Scientist: A loop lysine, flanked by a leucine and a proline, stands out at this site on the target, a PemK/MazF family toxin from a Bacillales type II toxin-antitoxin system. The binder is a nanobody, numbered sequentially along its chain.

The target is: MISKVKQGDVWLADVVFKGTRQTKQRPVIIVGNELALDVDVIIAPVTSQQPRNKFDVVLEYWEEAGLLKPSTARTSKIISIHGSELKRHLGVLHNHDLERVLHMCRNLF

The starting nanobody is: EVQLLESGGGLVQPGGSLRLSCAASGFTVSSYYMSWVRQAPGKGPEWVSGIDNDDGDGYYADSVKGRFTISRDNSKNTLYLQMNSLRAEDTAVYYCARNGPNDLVPLFDYRGQGTLVTVSS

This is the structural model for those sequences.
């Protein structure tokens, strides 16, 4: 049994979307370093939509991540959520995609 | 009432071909991400292929890529899976499934009763 989440994990999570006030289930990538916190996790949401800006990352290895088609990580939308919002482990991001996602997350600052 | 009815399964030799059909009623097939999922004896469900609700782009598990082709006929509200170069490990019950609200994850709100494909010498 997995006792804690790890950077690069892909989870189905409840995420609140701007403008609707509704919580929707979406894939998220755990981008936060494991040394940061153990109760809340820092995530980047994943969407089926095309990239909208230079920080969006198209995931090349979507099947290993537990996804059903090519997908986009919205790295400019990173947020902190409580670990209880992680509902189902979907997979693990391939190192190639993770390196690109983390690179873009670092470039936000 | 949403219904999905699979057909076209059967016994085929390795290297052979089959075409599966999924007749849908109660909804428009082209409005949803639709999937084929298979379950081999003693194993859990395995996503095989899906077709996008917009342009109808097909996506495939690595285990079937290059051998299987998903398609749909909107005038018949029917989903298809063309299976070529069949192997013994393709033996399974094949289900047609409609994805739930999120089209990126294998969460299905409806599936059919399945059609058995047996690949055997």

How do they meet?

Colleague: That lysine, target K69, forms salt bridges with the binder's D52 and D103. Beside it, target L68 touches the binder's Y33, W47 and P106. Every structure here, and every gain, loss or tie in binding, is computed rather than measured. Each mutant is compared with the parent, meaning the best design so far.

Scientist: Tell me what N102F, in the binder's CDR3, does to affinity.

Colleague: It lowers the predicted affinity. N102 hydrogen-bonds to the backbone of target Q25, which a phenylalanine side chain cannot do. The mutant has no reliable modelled placement, though, so the cause is uncertain.

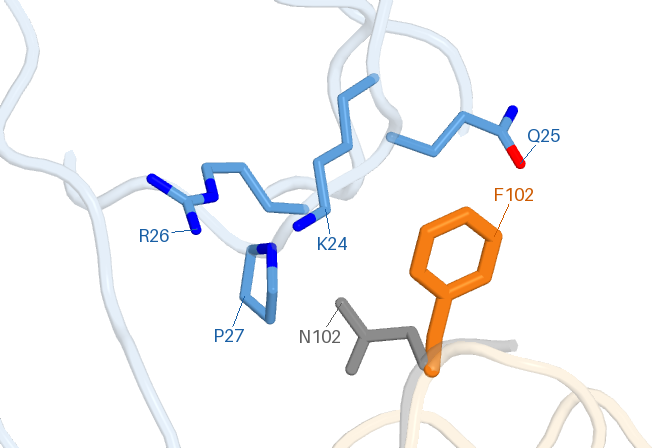
N102F is shown near target K24, Q25, R26 and P27, with the old side chain gray, the new one orange and target residues blue. The close-ups each come from a single predicted structure, whose polar contacts are dashed; the text goes by what most predictions agree on, which may be fewer bonds.

Scientist: Is the Y33N mutant predicted to be the better binder?

Colleague: No, predicted far worse. In CDR1, Y33 lies against target L68 and K69 and hydrogen-bonds to the L68 backbone. No convincing complex emerges with asparagine, which is probably too short to do both jobs.

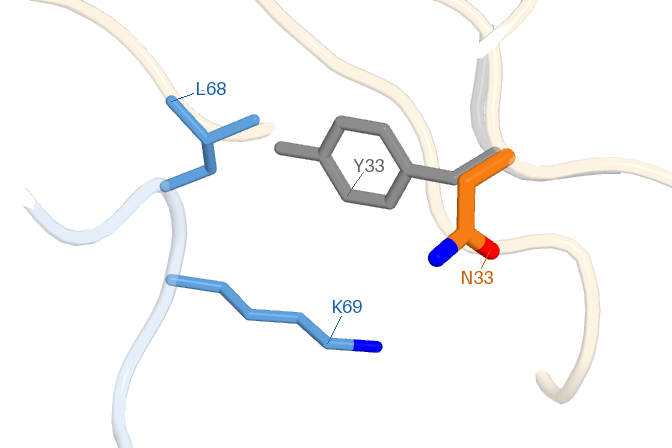
Y33N is overlaid on the parent's pose beside target L68 and K69.

Scientist: Does S35R do anything to binding at all?

Colleague: Yes, it weakens predicted binding. This CDR1 serine only grazes target L68. The mutant cannot be placed with confidence, but a long, charged arginine may lack room beside that leucine.

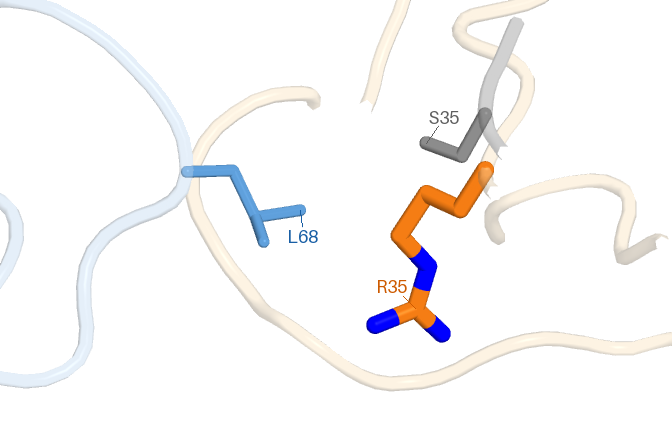
S35R is shown with target L68.

Scientist: Is P106D worse at binding than the parent?

Colleague: Yes, computed to be much worse. The CDR3 proline rests on target L68, whereas the mutant finds no dependable fit. Aspartate plausibly loosens the loop while bringing charge to a greasy surface.

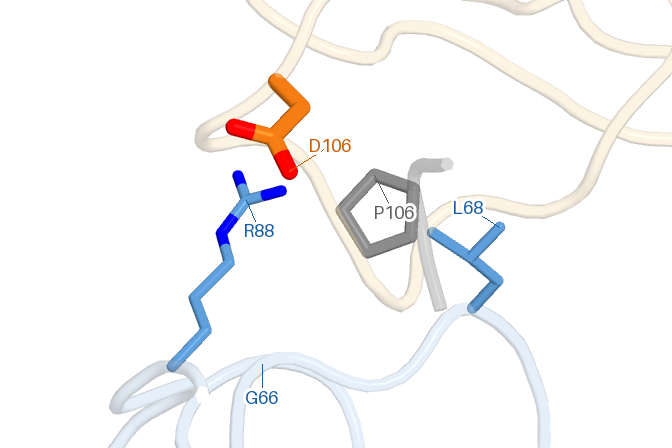
P106D is overlaid on the parent's pose near target G66, L68 and R88.

Scientist: What does Y59W do to affinity?

Colleague: It leaves predicted affinity about unchanged, so the parent keeps tyrosine. Either ring at this CDR2 position sits against target W62, K69 and P70, suggesting that tyrosine already supplies enough aromatic surface.

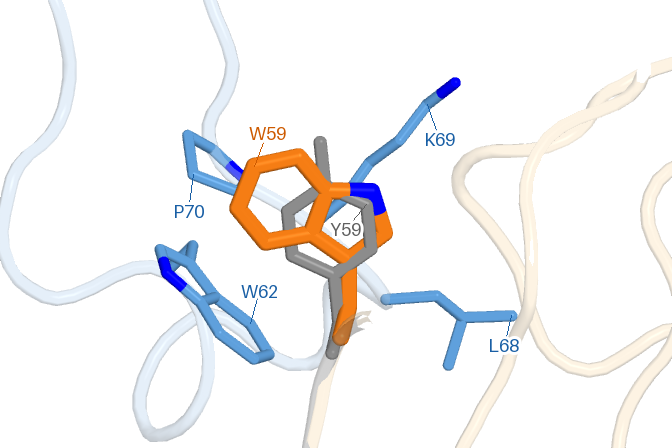
Y59W appears with target W62, L68, K69 and P70.

Scientist: Is L104N predicted to bind better?

Colleague: Yes, predicted far better, and it becomes the parent. In CDR3, leucine touches target P27, V46, T47, S48, K69 and S71. Asparagine keeps the packing against S48 and K69 and the backbone-to-backbone hydrogen bond with target L68, and adds a hydrogen bond to S71. Binder P106 also gains a backbone hydrogen bond to target R88 and contact with target L90. A polar amide seems to suit this serine-lined spot better than a broader hydrophobic contact.

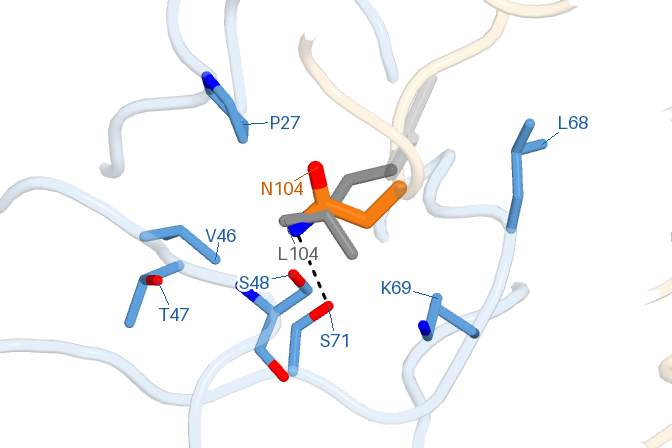
L104N is shown among target P27, V46, T47, S48, L68, K69 and S71.

Scientist: Does N102I affect binding?

Colleague: Yes, it strengthens predicted binding, and joins L104N in the parent. Isoleucine trades the hydrogen bond to the backbone of target Q25 for packing against that residue. Meanwhile, binder F108 gains contact with target L68, and binder P106 loses target L90. The benefit may come from local packing or from CDR3 settling differently.

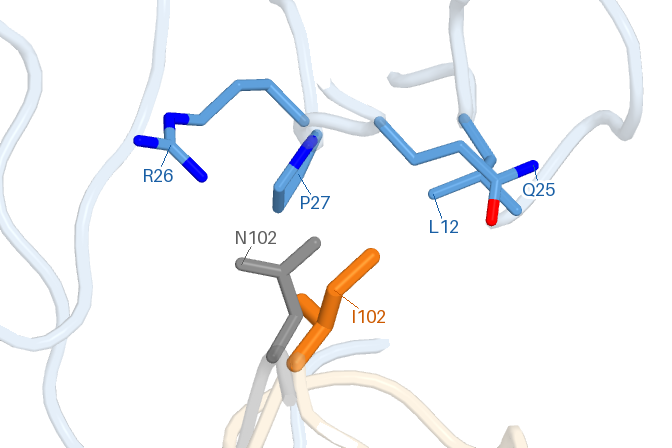
N102I appears with target L12, Q25, R26 and P27.

Scientist: Is P106V worse at binding than this parent?

Colleague: Yes, far worse in the predictions. Proline lies against target L68, while the valine mutant has no trustworthy bound arrangement. Since valine is also nonpolar, I infer that proline's shape or backbone restraint matters.

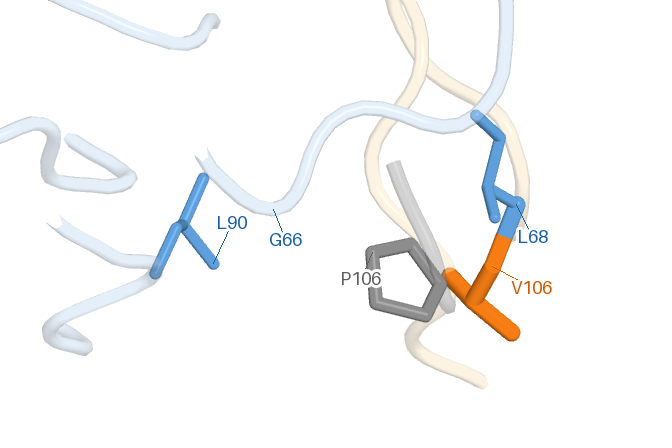
P106V is shown near target G66, L68 and L90.

Scientist: Tell me what F108Y does to affinity.

Colleague: The expected affinity stays about level, and the parent keeps phenylalanine. F108, in CDR3, leans on target L68, whereas tyrosine only brushes it. That particular contact may therefore contribute little.

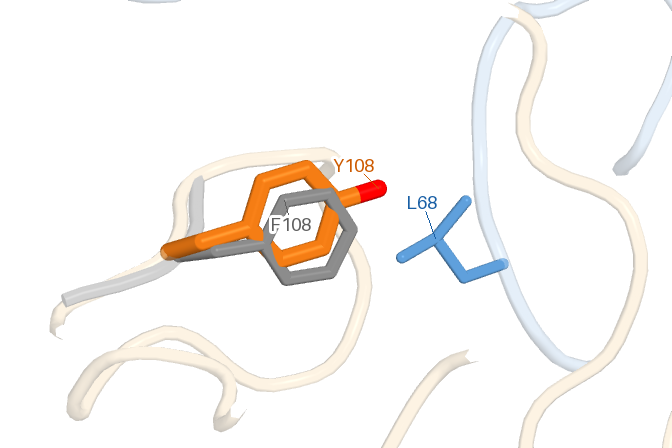
F108Y appears beside target L68.

Scientist: Is P106R predicted to be the better binder?

Colleague: No, predicted much worse. Arginine retains proline's contact with target L68, adds target G66, and hydrogen-bonds to the backbones of target E63 and L67. Binder D62 stops packing against E63, however. The added bonds apparently cannot replace proline's ring, which fits the aspartate and valine results too.

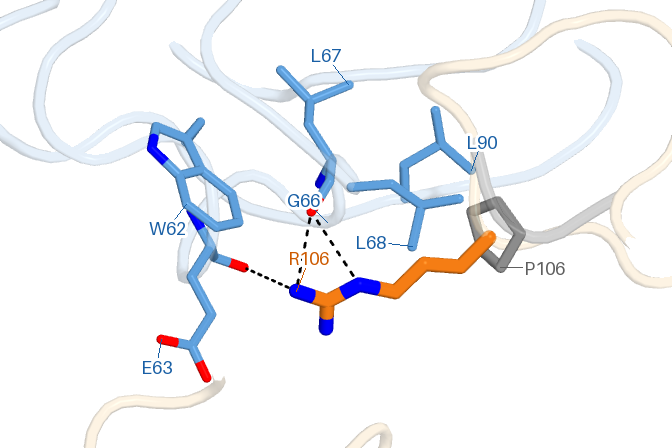
P106R is shown with target W62, E63, G66, L67, L68 and L90.

Scientist: Does N104P do anything to binding?

Colleague: Yes, it sharply weakens modelled binding. N104 touches target S48 and K69, hydrogen-bonds to target S71 and pairs its backbone with that of target L68. The mutant's placement is unresolved. Unlike leucine and asparagine, proline has no backbone NH and restricts the chain, so it may disrupt that pairing.

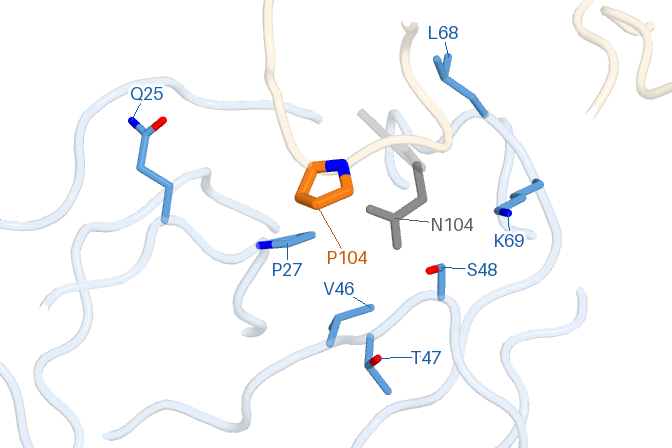
N104P is overlaid on the parent's pose near target residues including S48, L68 and K69.

Scientist: Is D52M a worse binder than the parent?

Colleague: Yes, predicted far worse. Methionine at this CDR2 position still touches target K69 but loses aspartate's salt bridge, and binder Y33 no longer packs against target L68. Contact alone seems a poor substitute for matching the lysine's charge.

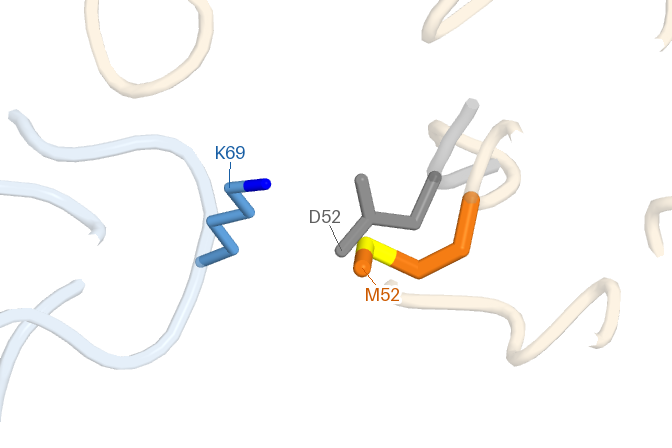
D52M appears beside target K69.

Scientist: What does D103S do to affinity?

Colleague: It lowers the computed affinity. In the parent's CDR3, D103 hydrogen-bonds to target S48 and lies against target K69, forming a salt bridge. Serine offers just a hydrogen bond to K69, and binder F108 loses its packing on target L68. A neutral hydroxyl probably replaces the carboxylate only in part.

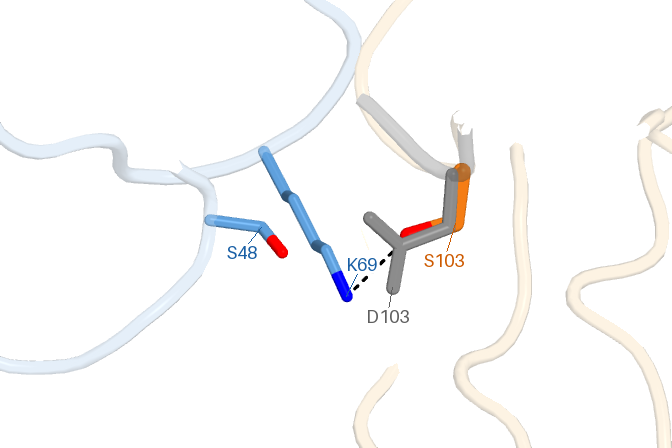
D103S is shown with target S48 and K69.

Scientist: Is I102H predicted to bind better?

Colleague: No, predicted far worse. Where isoleucine rests against target Q25, histidine hydrogen-bonds to its backbone and touches target R26. Binder V105 and P106 gain target L12 and L90 respectively, while binder F108 loses target L68. These contacts don't explain so large a drop, although the earlier phenylalanine result also suggests that rings fit poorly here.

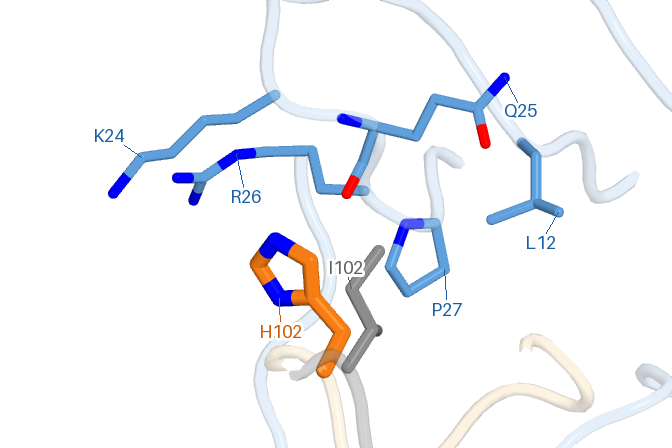
I102H appears with target L12, K24, Q25, R26 and P27.

Scientist: Does D103Y change binding at all?

Colleague: Yes, it greatly weakens predicted binding. The salt bridge to target K69 and the hydrogen bond to target S48 vanish, and tyrosine merely skims target L68 and K69. Binder D62 and L107 also lose their packing on target E63 and L12 respectively. Unlike serine, tyrosine makes no substitute bond to the lysine, which may explain the larger penalty.

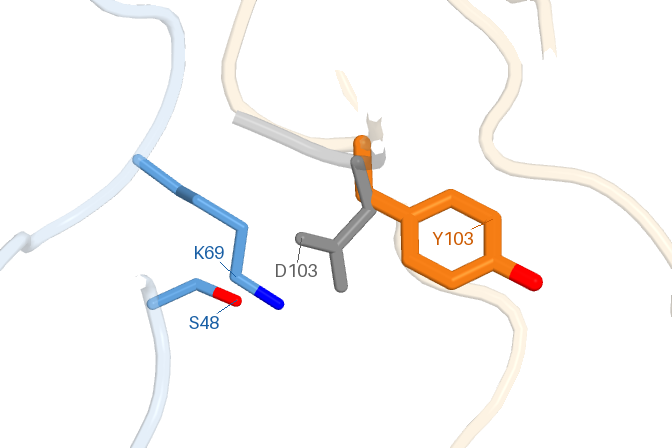
D103Y is shown beside target S48 and K69.

Scientist: Is V105Y worse at binding than the parent?

Colleague: Yes, it is expected to be much worse. This CDR3 valine sits against target P27. With tyrosine there is no clear bound position, so crowding by the larger ring is only a guess.

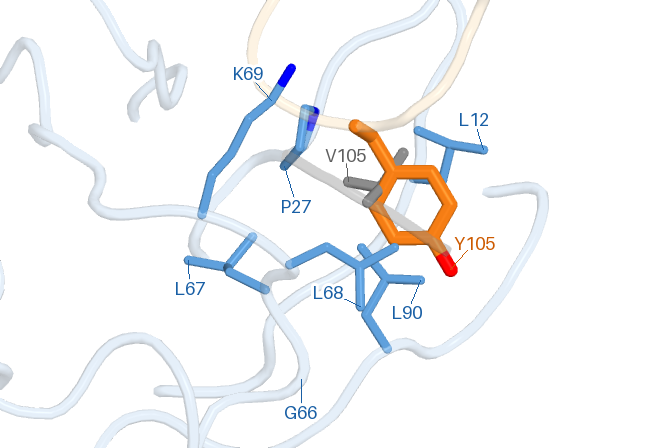
V105Y appears among target residues including L12, P27, L68 and L90.

Scientist: Which design comes out best overall?

Colleague: The one carrying L104N and N102I. It is predicted to bind far better than the starting nanobody, with moderate confidence in the modelled interface.

Its sequence is: EVQLLESGGGLVQPGGSLRLSCAASGFTVSSYYMSWVRQAPGKGPEWVSGIDNDDGDGYYADSVKGRFTISRDNSKNTLYLQMNSLRAEDTAVYYCARNGPIDNVPLFDYRGQGTLVTVSS

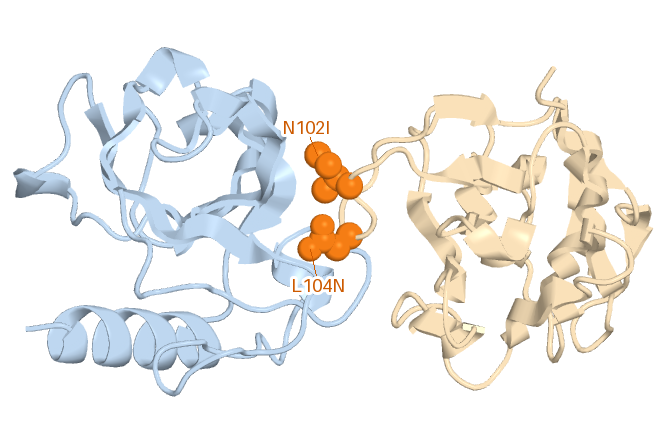
The whole final complex shows the target in pale blue and the binder in pale orange, with the binder's I102 and N104 side chains as orange spheres.

Scientist: So what does this target want from a binder?

Colleague: The predictions favor a binder built around target L68 and K69. Acidic side chains at binder positions 52 and 103 meet the lysine, while binder Y33 and P106 cover the leucine. At binder position 104 they favor asparagine, which pairs with the L68 backbone and hydrogen-bonds to target S71. Branched nonpolar side chains suit binder positions 102 and 105, with isoleucine against target Q25 and valine against target P27. There is some freedom among aromatics, with tyrosine or tryptophan at binder position 59 and phenylalanine or tyrosine at 108.

On the binder, the predictions argue against removing either acid, replacing P106, shortening Y33 to asparagine, or introducing proline at 104, arginine at 35 or aromatic rings at 102, 103 or 105. They also give no assurance that an extra hydrogen bond helps, since it seems to pay only when the side chain fits its surroundings.